The starting design is a 121-residue nanobody that rests all three of its binding loops on ketosteroid isomerase from Pseudomonadota. Every structure and binding effect here is computed rather than measured.

The target: MTSDEQLIRRLYDGFNQRDMEGVLVALADDVAWANGMEGTHIHGRDAVREYWTYQWSVIDPSVEPLSFAQSDDGSTIVEVHQIVRDLQGQVLLDEVIHHAFVVQGGRVQRFDIVGPSELKNVSY

The starting binder: EVQLVESGGGLVQAGGFLRLSCELRGSTASLYMMAWFRQAPGKEREFVAGMRSSTAYAEFVKGRFTISRDNAKSTVYLQMSSLKPEDTAIYFCARGPLGARITDPSSYRYWGRGTQVTVSS

The binder's first loop, CDR1, lies along the target's loop from Gly36 to Gly39 and reaches its Ile113. CDR2 pairs backbone to backbone with the target strand carrying Leu92. CDR3 covers a hydrophobic patch of target Met37, Val84, Leu92 and Leu93, and makes polar contacts with target Glu38. Numbering runs sequentially along each chain and follows no antibody scheme.

Each candidate is built on the running best, initially the starting design. Swaps are always in the binder.

The first candidate is S53A, in CDR2. Ser53 shares a backbone hydrogen bond with target Leu92 and rests against both it and Leu93. The variant is predicted to underperform the running best by a wide margin. No reliable bound arrangement emerges, so the contacts cannot say why, though the hydroxyl may matter in this version of the loop.

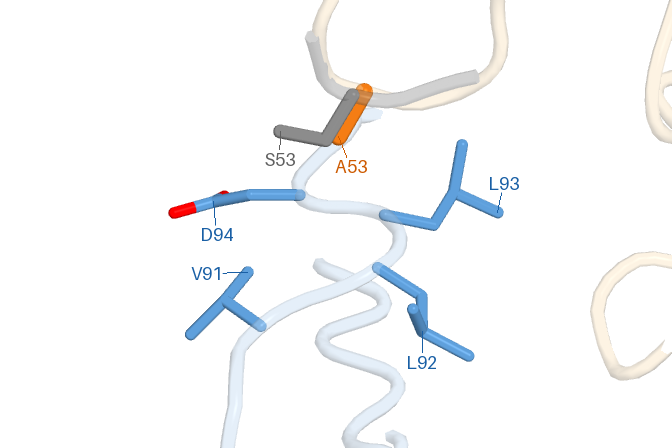
S53A overlaid on the earlier pose, with the old side chain gray, the new one orange and target Val91 to Asp94 blue. Each close-up shows one of several predicted models, with close polar atoms joined by dashes; the discussion ignores those that don't recur across predictions.

S30L enlarges a CDR1 serine that bonds to the backbone of target Gly36 and touches target Ile113. Predicted affinity declines from the running best. The binder's placement becomes uncertain, perhaps because leucine is too bulky for this spot.

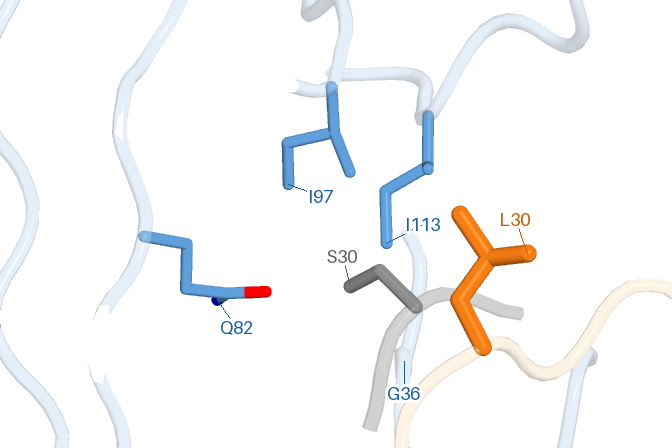
S30L beside target Gly36, Gln82, Ile97 and Ile113.

L98A and Y110W come together in CDR3. Leu98 nestles against target Val84, Leu92 and Leu93, while Tyr110 hydrogen-bonds to the backbone of target Glu38. With both swaps in the sequence, affinity is expected to be much lower. The complex is poorly defined, and either the lost hydrophobic bulk or the lost tyrosine hydroxyl could be responsible.

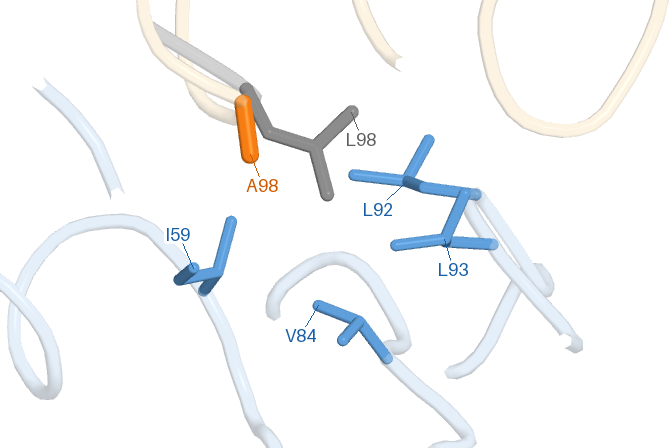
L98A overlaid on the earlier pose, near target Ile59, Val84, Leu92 and Leu93.

T28Q and A29L alter neighbors in CDR1. Thr28 leans on target Ile113, and Ala29 grazes target Gly36, Glu38, Gly39 and Ile113. Versus the running best, the variant is modelled to bind far more weakly. It finds no convincing fit. Larger side chains may crowd the loop, but the two effects cannot be separated.

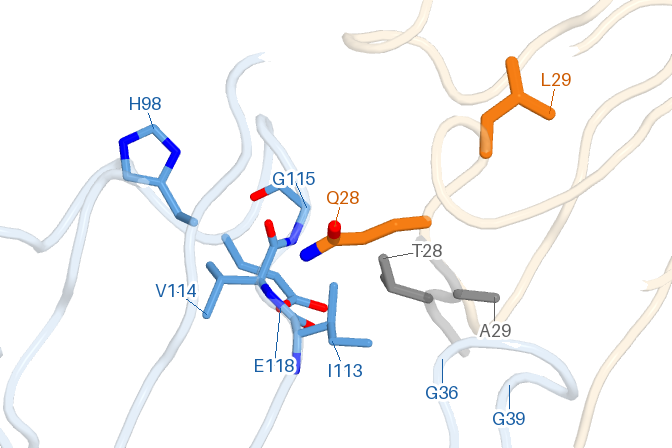
T28Q and A29L overlaid on the earlier pose, near target Gly36, Gly39 and Ile113.

R52N shortens a CDR2 residue that lies against target Leu92. The model says this strengthens the interface, and the swap is carried forward. Asn52 keeps the Leu92 contact, while binder Ser53 gains a hydrogen bond to the backbone of target Val91 and lets go of target Leu93. Binder Arg109 also settles against target Glu38. A compact, neutral side chain may let CDR2 sit better along the strand.

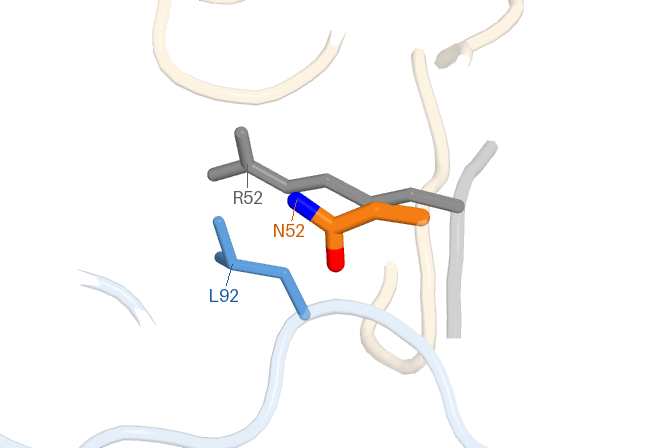
R52N beside target Leu92.

Next, S53A is paired with S54N. Ser53 now bonds to the backbones of target Val91 and Leu92, while Ser54 only brushes target Gln90. In the prediction, this variant performs better than the running best, so both swaps stay. Binder Asn54 takes over the Val91 hydrogen bond, and Ala53 presses on Val91 and Leu92 while keeping its backbone pairing. That handover may explain why alanine is now tolerated, although binder Asn52 is also new since the first candidate.

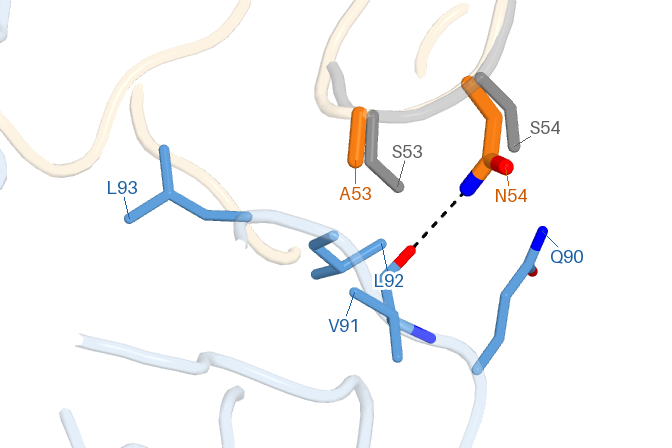
S53A and S54N along target Gln90 to Leu93.

A53I and P97W change two loops. Ala53 sits on target Val91 and Leu92, and CDR3's Pro97 on target Met37. The computed standing is far below the running best. No dependable pose results, and either larger residue might overfill a close contact.

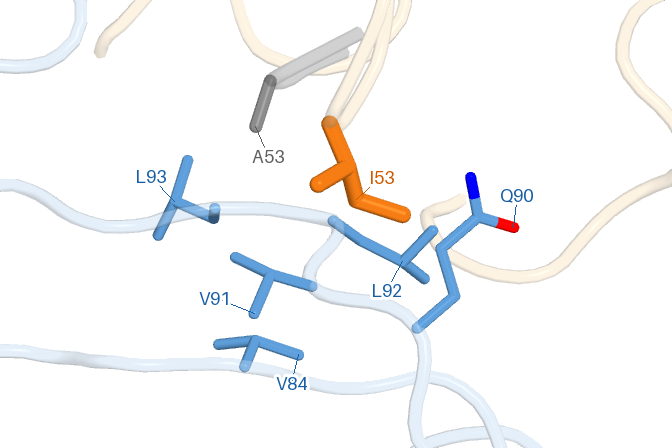
A53I overlaid on the earlier pose, near target Val84 and Gln90 to Leu93.

A29G removes a methyl group from a CDR1 residue that lightly touches target Gly36, Glu38 and Gly39. Predicted affinity improves, and the swap joins the running best. Gly29 itself makes little contact, and binder Arg95 loses its hydrogen bond to target Glu38, so the contacts do not explain the gain. Glycine may allow a more comfortable backbone shape.

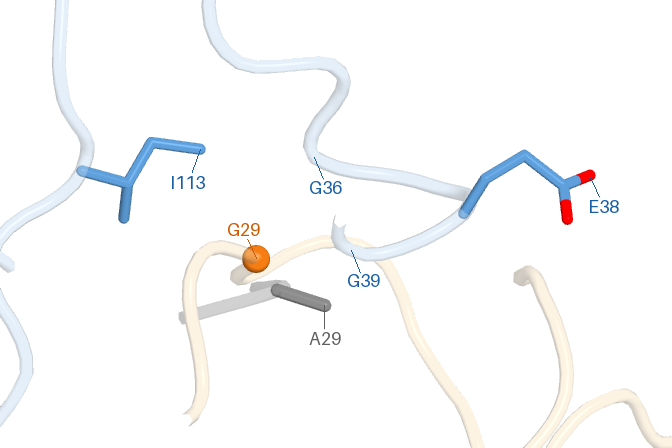
A29G near target Gly36, Glu38, Gly39 and Ile113.

L31N arrives with N52I. In CDR1, Leu31 contacts target Gly36 and Met37 and pairs with the Gly36 backbone, while Asn52 touches target Leu92. Once both are in, expected affinity is much lower. Asn31 trades the old contacts for target Ile59 and a hydrogen bond to target Gln82, and binder Ser30 gains a backbone bond to Met37. Ile52 hardly reaches Leu92, and binder Ala53 and Asn54 both release target Val91. Either loop could account for the drop.

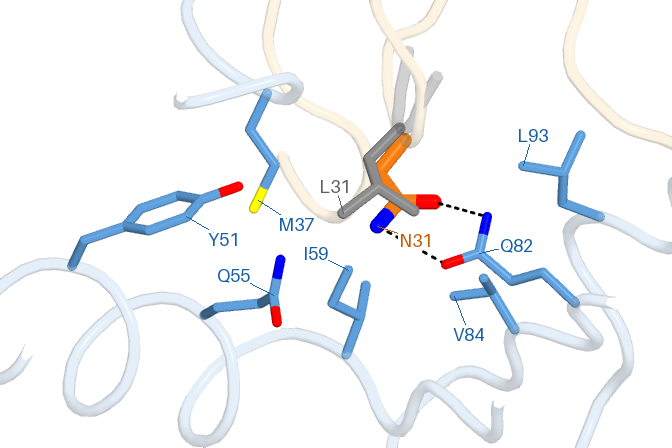
L31N among target Met37, Ile59, Gln82 and their neighbors.

G99Y puts a ring on a CDR3 glycine that skims target Val58, Ile59 and Leu92. The variant is predicted to bind far more weakly than the running best. Tyr99 meets target Met37, Tyr54 and Val58 and hydrogen-bonds to that tyrosine, but binder Pro97 loses Met37. The ring may gain its contacts at the expense of the loop's existing fit.

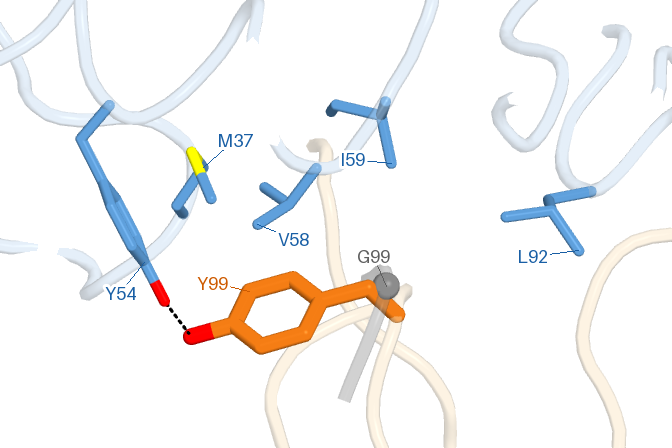
G99Y beside target Met37, Tyr54, Val58, Ile59 and Leu92.

A53G trims the side chain resting on target Val91 and Leu92. According to the model, this weakens the interface. Gly53 scarcely meets Leu92, and binder Asn52, Asn54 and Leu98 lose their holds on target Leu92, Val91 and Leu93, respectively. New contacts elsewhere, with target Glu38, Gly39 and Tyr54, apparently do not compensate. The methyl group probably helps seat CDR2.

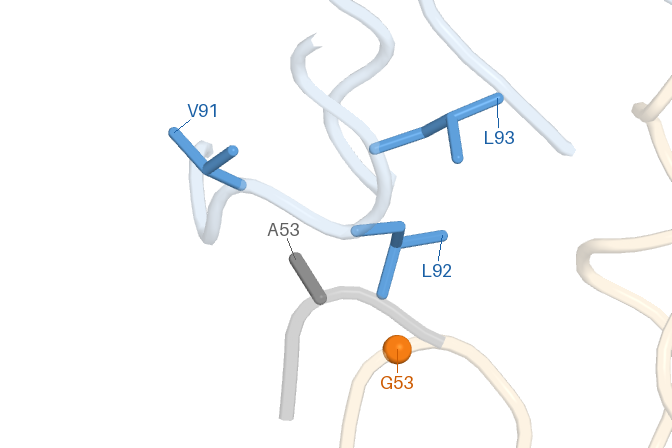
A53G beside target Val91, Leu92 and Leu93.

N52I now appears alone, replacing the asparagine against target Leu92. In the computation it performs far worse than the running best. Ile52 again makes only glancing contact, and binder Ala53 and Asn54 again lose target Val91. This swap is therefore costly even without L31N, possibly because isoleucine's branch next to the backbone distorts the loop.

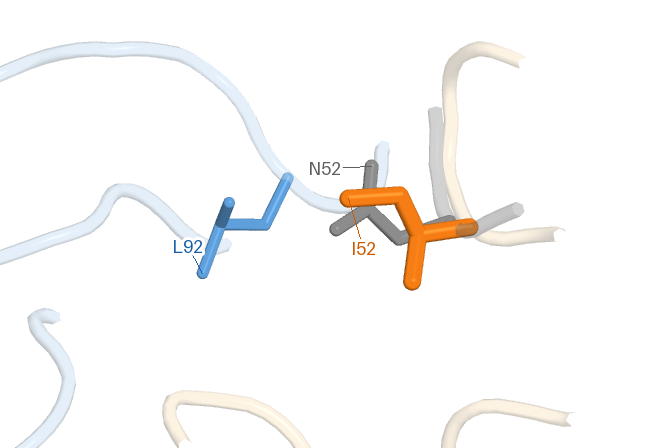
N52I beside target Leu92.

N54Y replaces the CDR2 asparagine that hydrogen-bonds to the backbone of target Val91. The candidate is predicted to fall far short of the running best. The new tyrosine lies against target Gln90 and binder Val2 picks up target Gly39, but the Val91 bond is gone. Added surface seems a poor substitute for that well-placed polar contact.

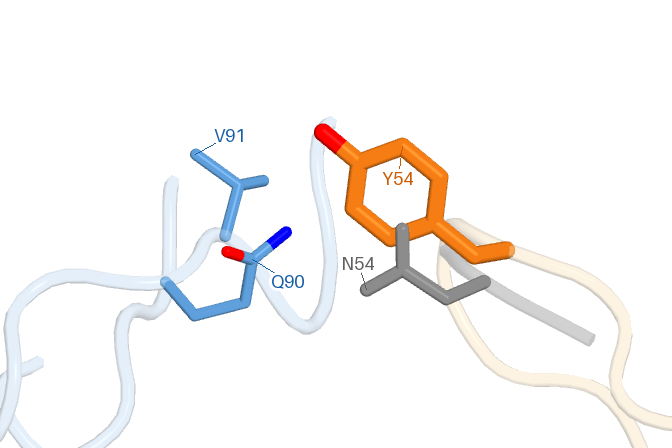
N54Y beside target Gln90 and Val91.

T28H is combined with A53W. By now Thr28 only brushes target Gly39, His41 and Ile113, while Ala53 fits against target Val91 and Leu92. Computed affinity declines steeply. His28 stays peripheral. Trp53 keeps the alanine's contacts and adds target Leu93 and Asp94, but binder Asn52 loses Leu92. The large ring may displace its neighbor, though neither swap is tested alone.

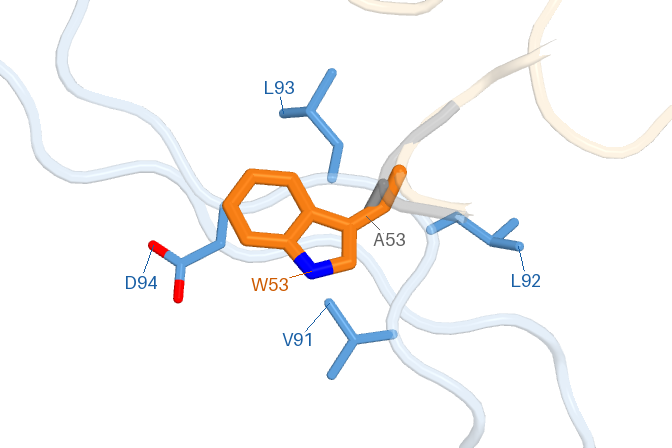
A53W along target Val91 to Asp94.

L98P changes the CDR3 leucine seated on target Val84, Leu92 and Leu93. With proline there, affinity is expected to be far lower. The binder has no well-defined placement, plausibly because proline both shortens the hydrophobic reach and constrains the backbone.

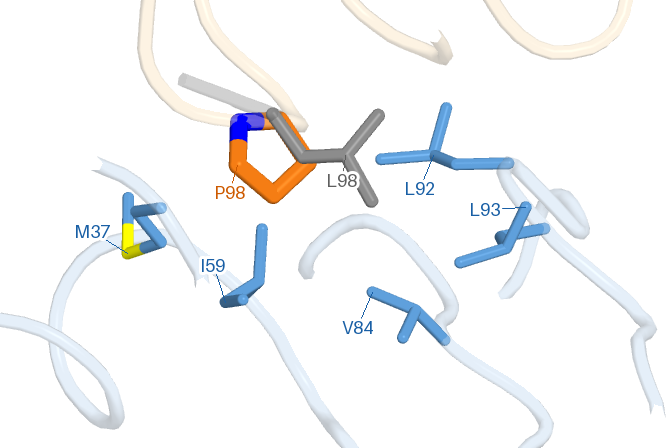
L98P near target Met37, Ile59, Val84, Leu92 and Leu93.

L98F offers the same three target residues an aromatic ring in place of leucine. Next to the running best, the variant is modelled as a much weaker binder. Its pose is also unresolved. Since phenylalanine is hydrophobic too, the patch appears to select for shape as well as greasiness.

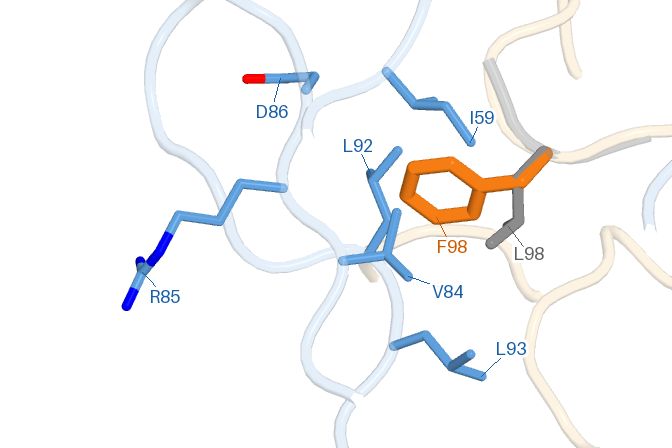
L98F overlaid on the earlier pose, near target Ile59, Val84, Leu92 and Leu93.

L31I moves a branch in the CDR1 side chain that contacts target Gly36 and Met37. The model says the interface weakens sharply. Ile31 keeps both contacts and the backbone hydrogen bond, so these leave the result unexplained. Leucine's particular shape may simply fit with less strain.

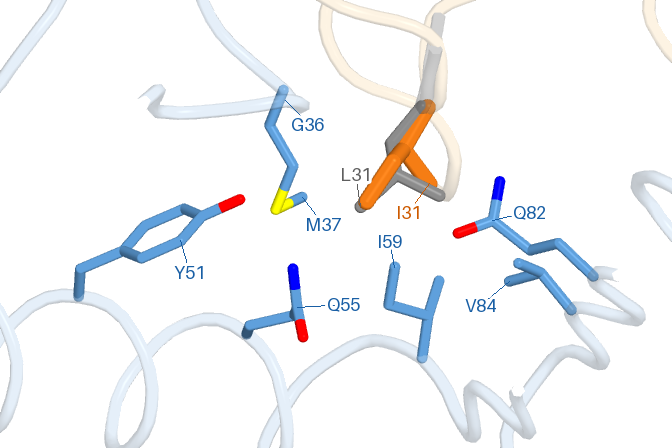
L31I among target Gly36, Met37, Ile59 and their neighbors.

G29L adds a side chain where CDR1 passes lightly over target Gly36, Gly39 and Ile113. The variant is predicted to perform far worse than the running best. No trustworthy complex emerges. Glycine ranks above both alanine and leucine here, which suggests limited room or a need for backbone freedom.

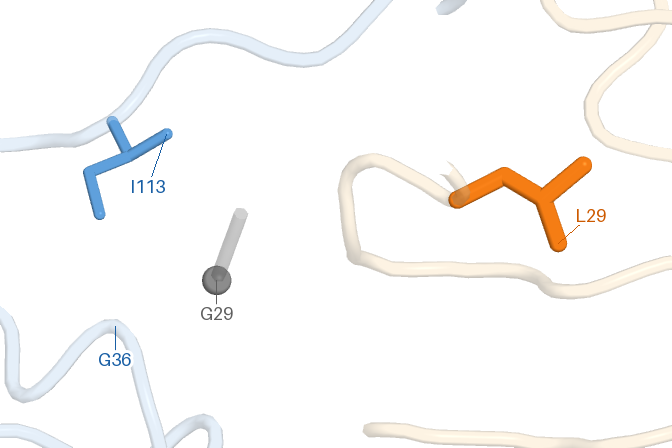
G29L overlaid on the earlier pose, near target Gly36 and Ile113.

The best design overall carries A29G, R52N, S53A and S54N: EVQLVESGGGLVQAGGFLRLSCELRGSTGSLYMMAWFRQAPGKEREFVAGMNANTAYAEFVKGRFTISRDNAKSTVYLQMSSLKPEDTAIYFCARGPLGARITDPSSYRYWGRGTQVTVSS

It is predicted to bind far better than the starting design, and its interface is modelled with confidence. That interface includes a hydrogen bond from binder Ser30 to target Gln82 and a salt bridge from the binder's framework Arg69 to target Glu95.

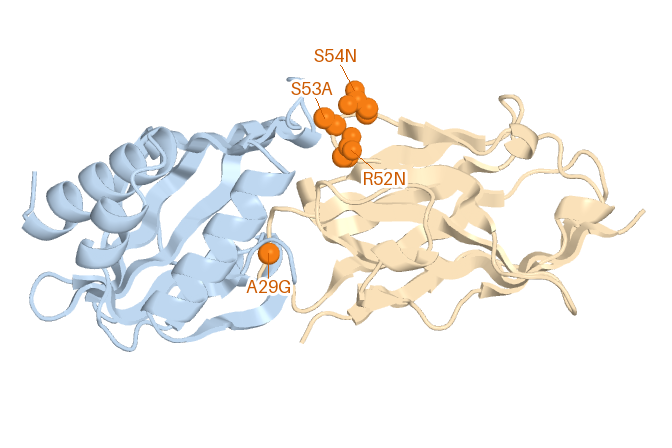
The final complex, with the target pale blue, the binder pale orange and the side chains changed from the start as orange spheres.

Against this target, the predictions favor a binder that hydrogen-bonds to exposed backbone and covers the nearby hydrophobic surface with closely fitted side chains. In CDR1, that means glycine at 29, a small serine at 30 and leucine at 31, holding the loop against target Gly36 and Met37. In CDR2, it means a compact, polar Asn52, a methyl-sized Ala53 against target Val91 and Leu92, and Asn54 to bond with the Val91 backbone.

In CDR3, the favored design keeps Leu98 on target Val84, Leu92 and Leu93, with glycine at 99. It also retains Pro97 on target Met37, and Arg109 and Tyr110 at target Glu38, although none of these three binder residues is varied alone.

The predictions disfavor bulk at binder positions 29, 30, 54 and 99, and possibly at 53, where large residues appear only in paired swaps. They also disfavor glycine at 53, isoleucine at 52, and even hydrophobic substitutes for Leu31 or Leu98. Extra contacts seem worth little here when they disturb those already in place.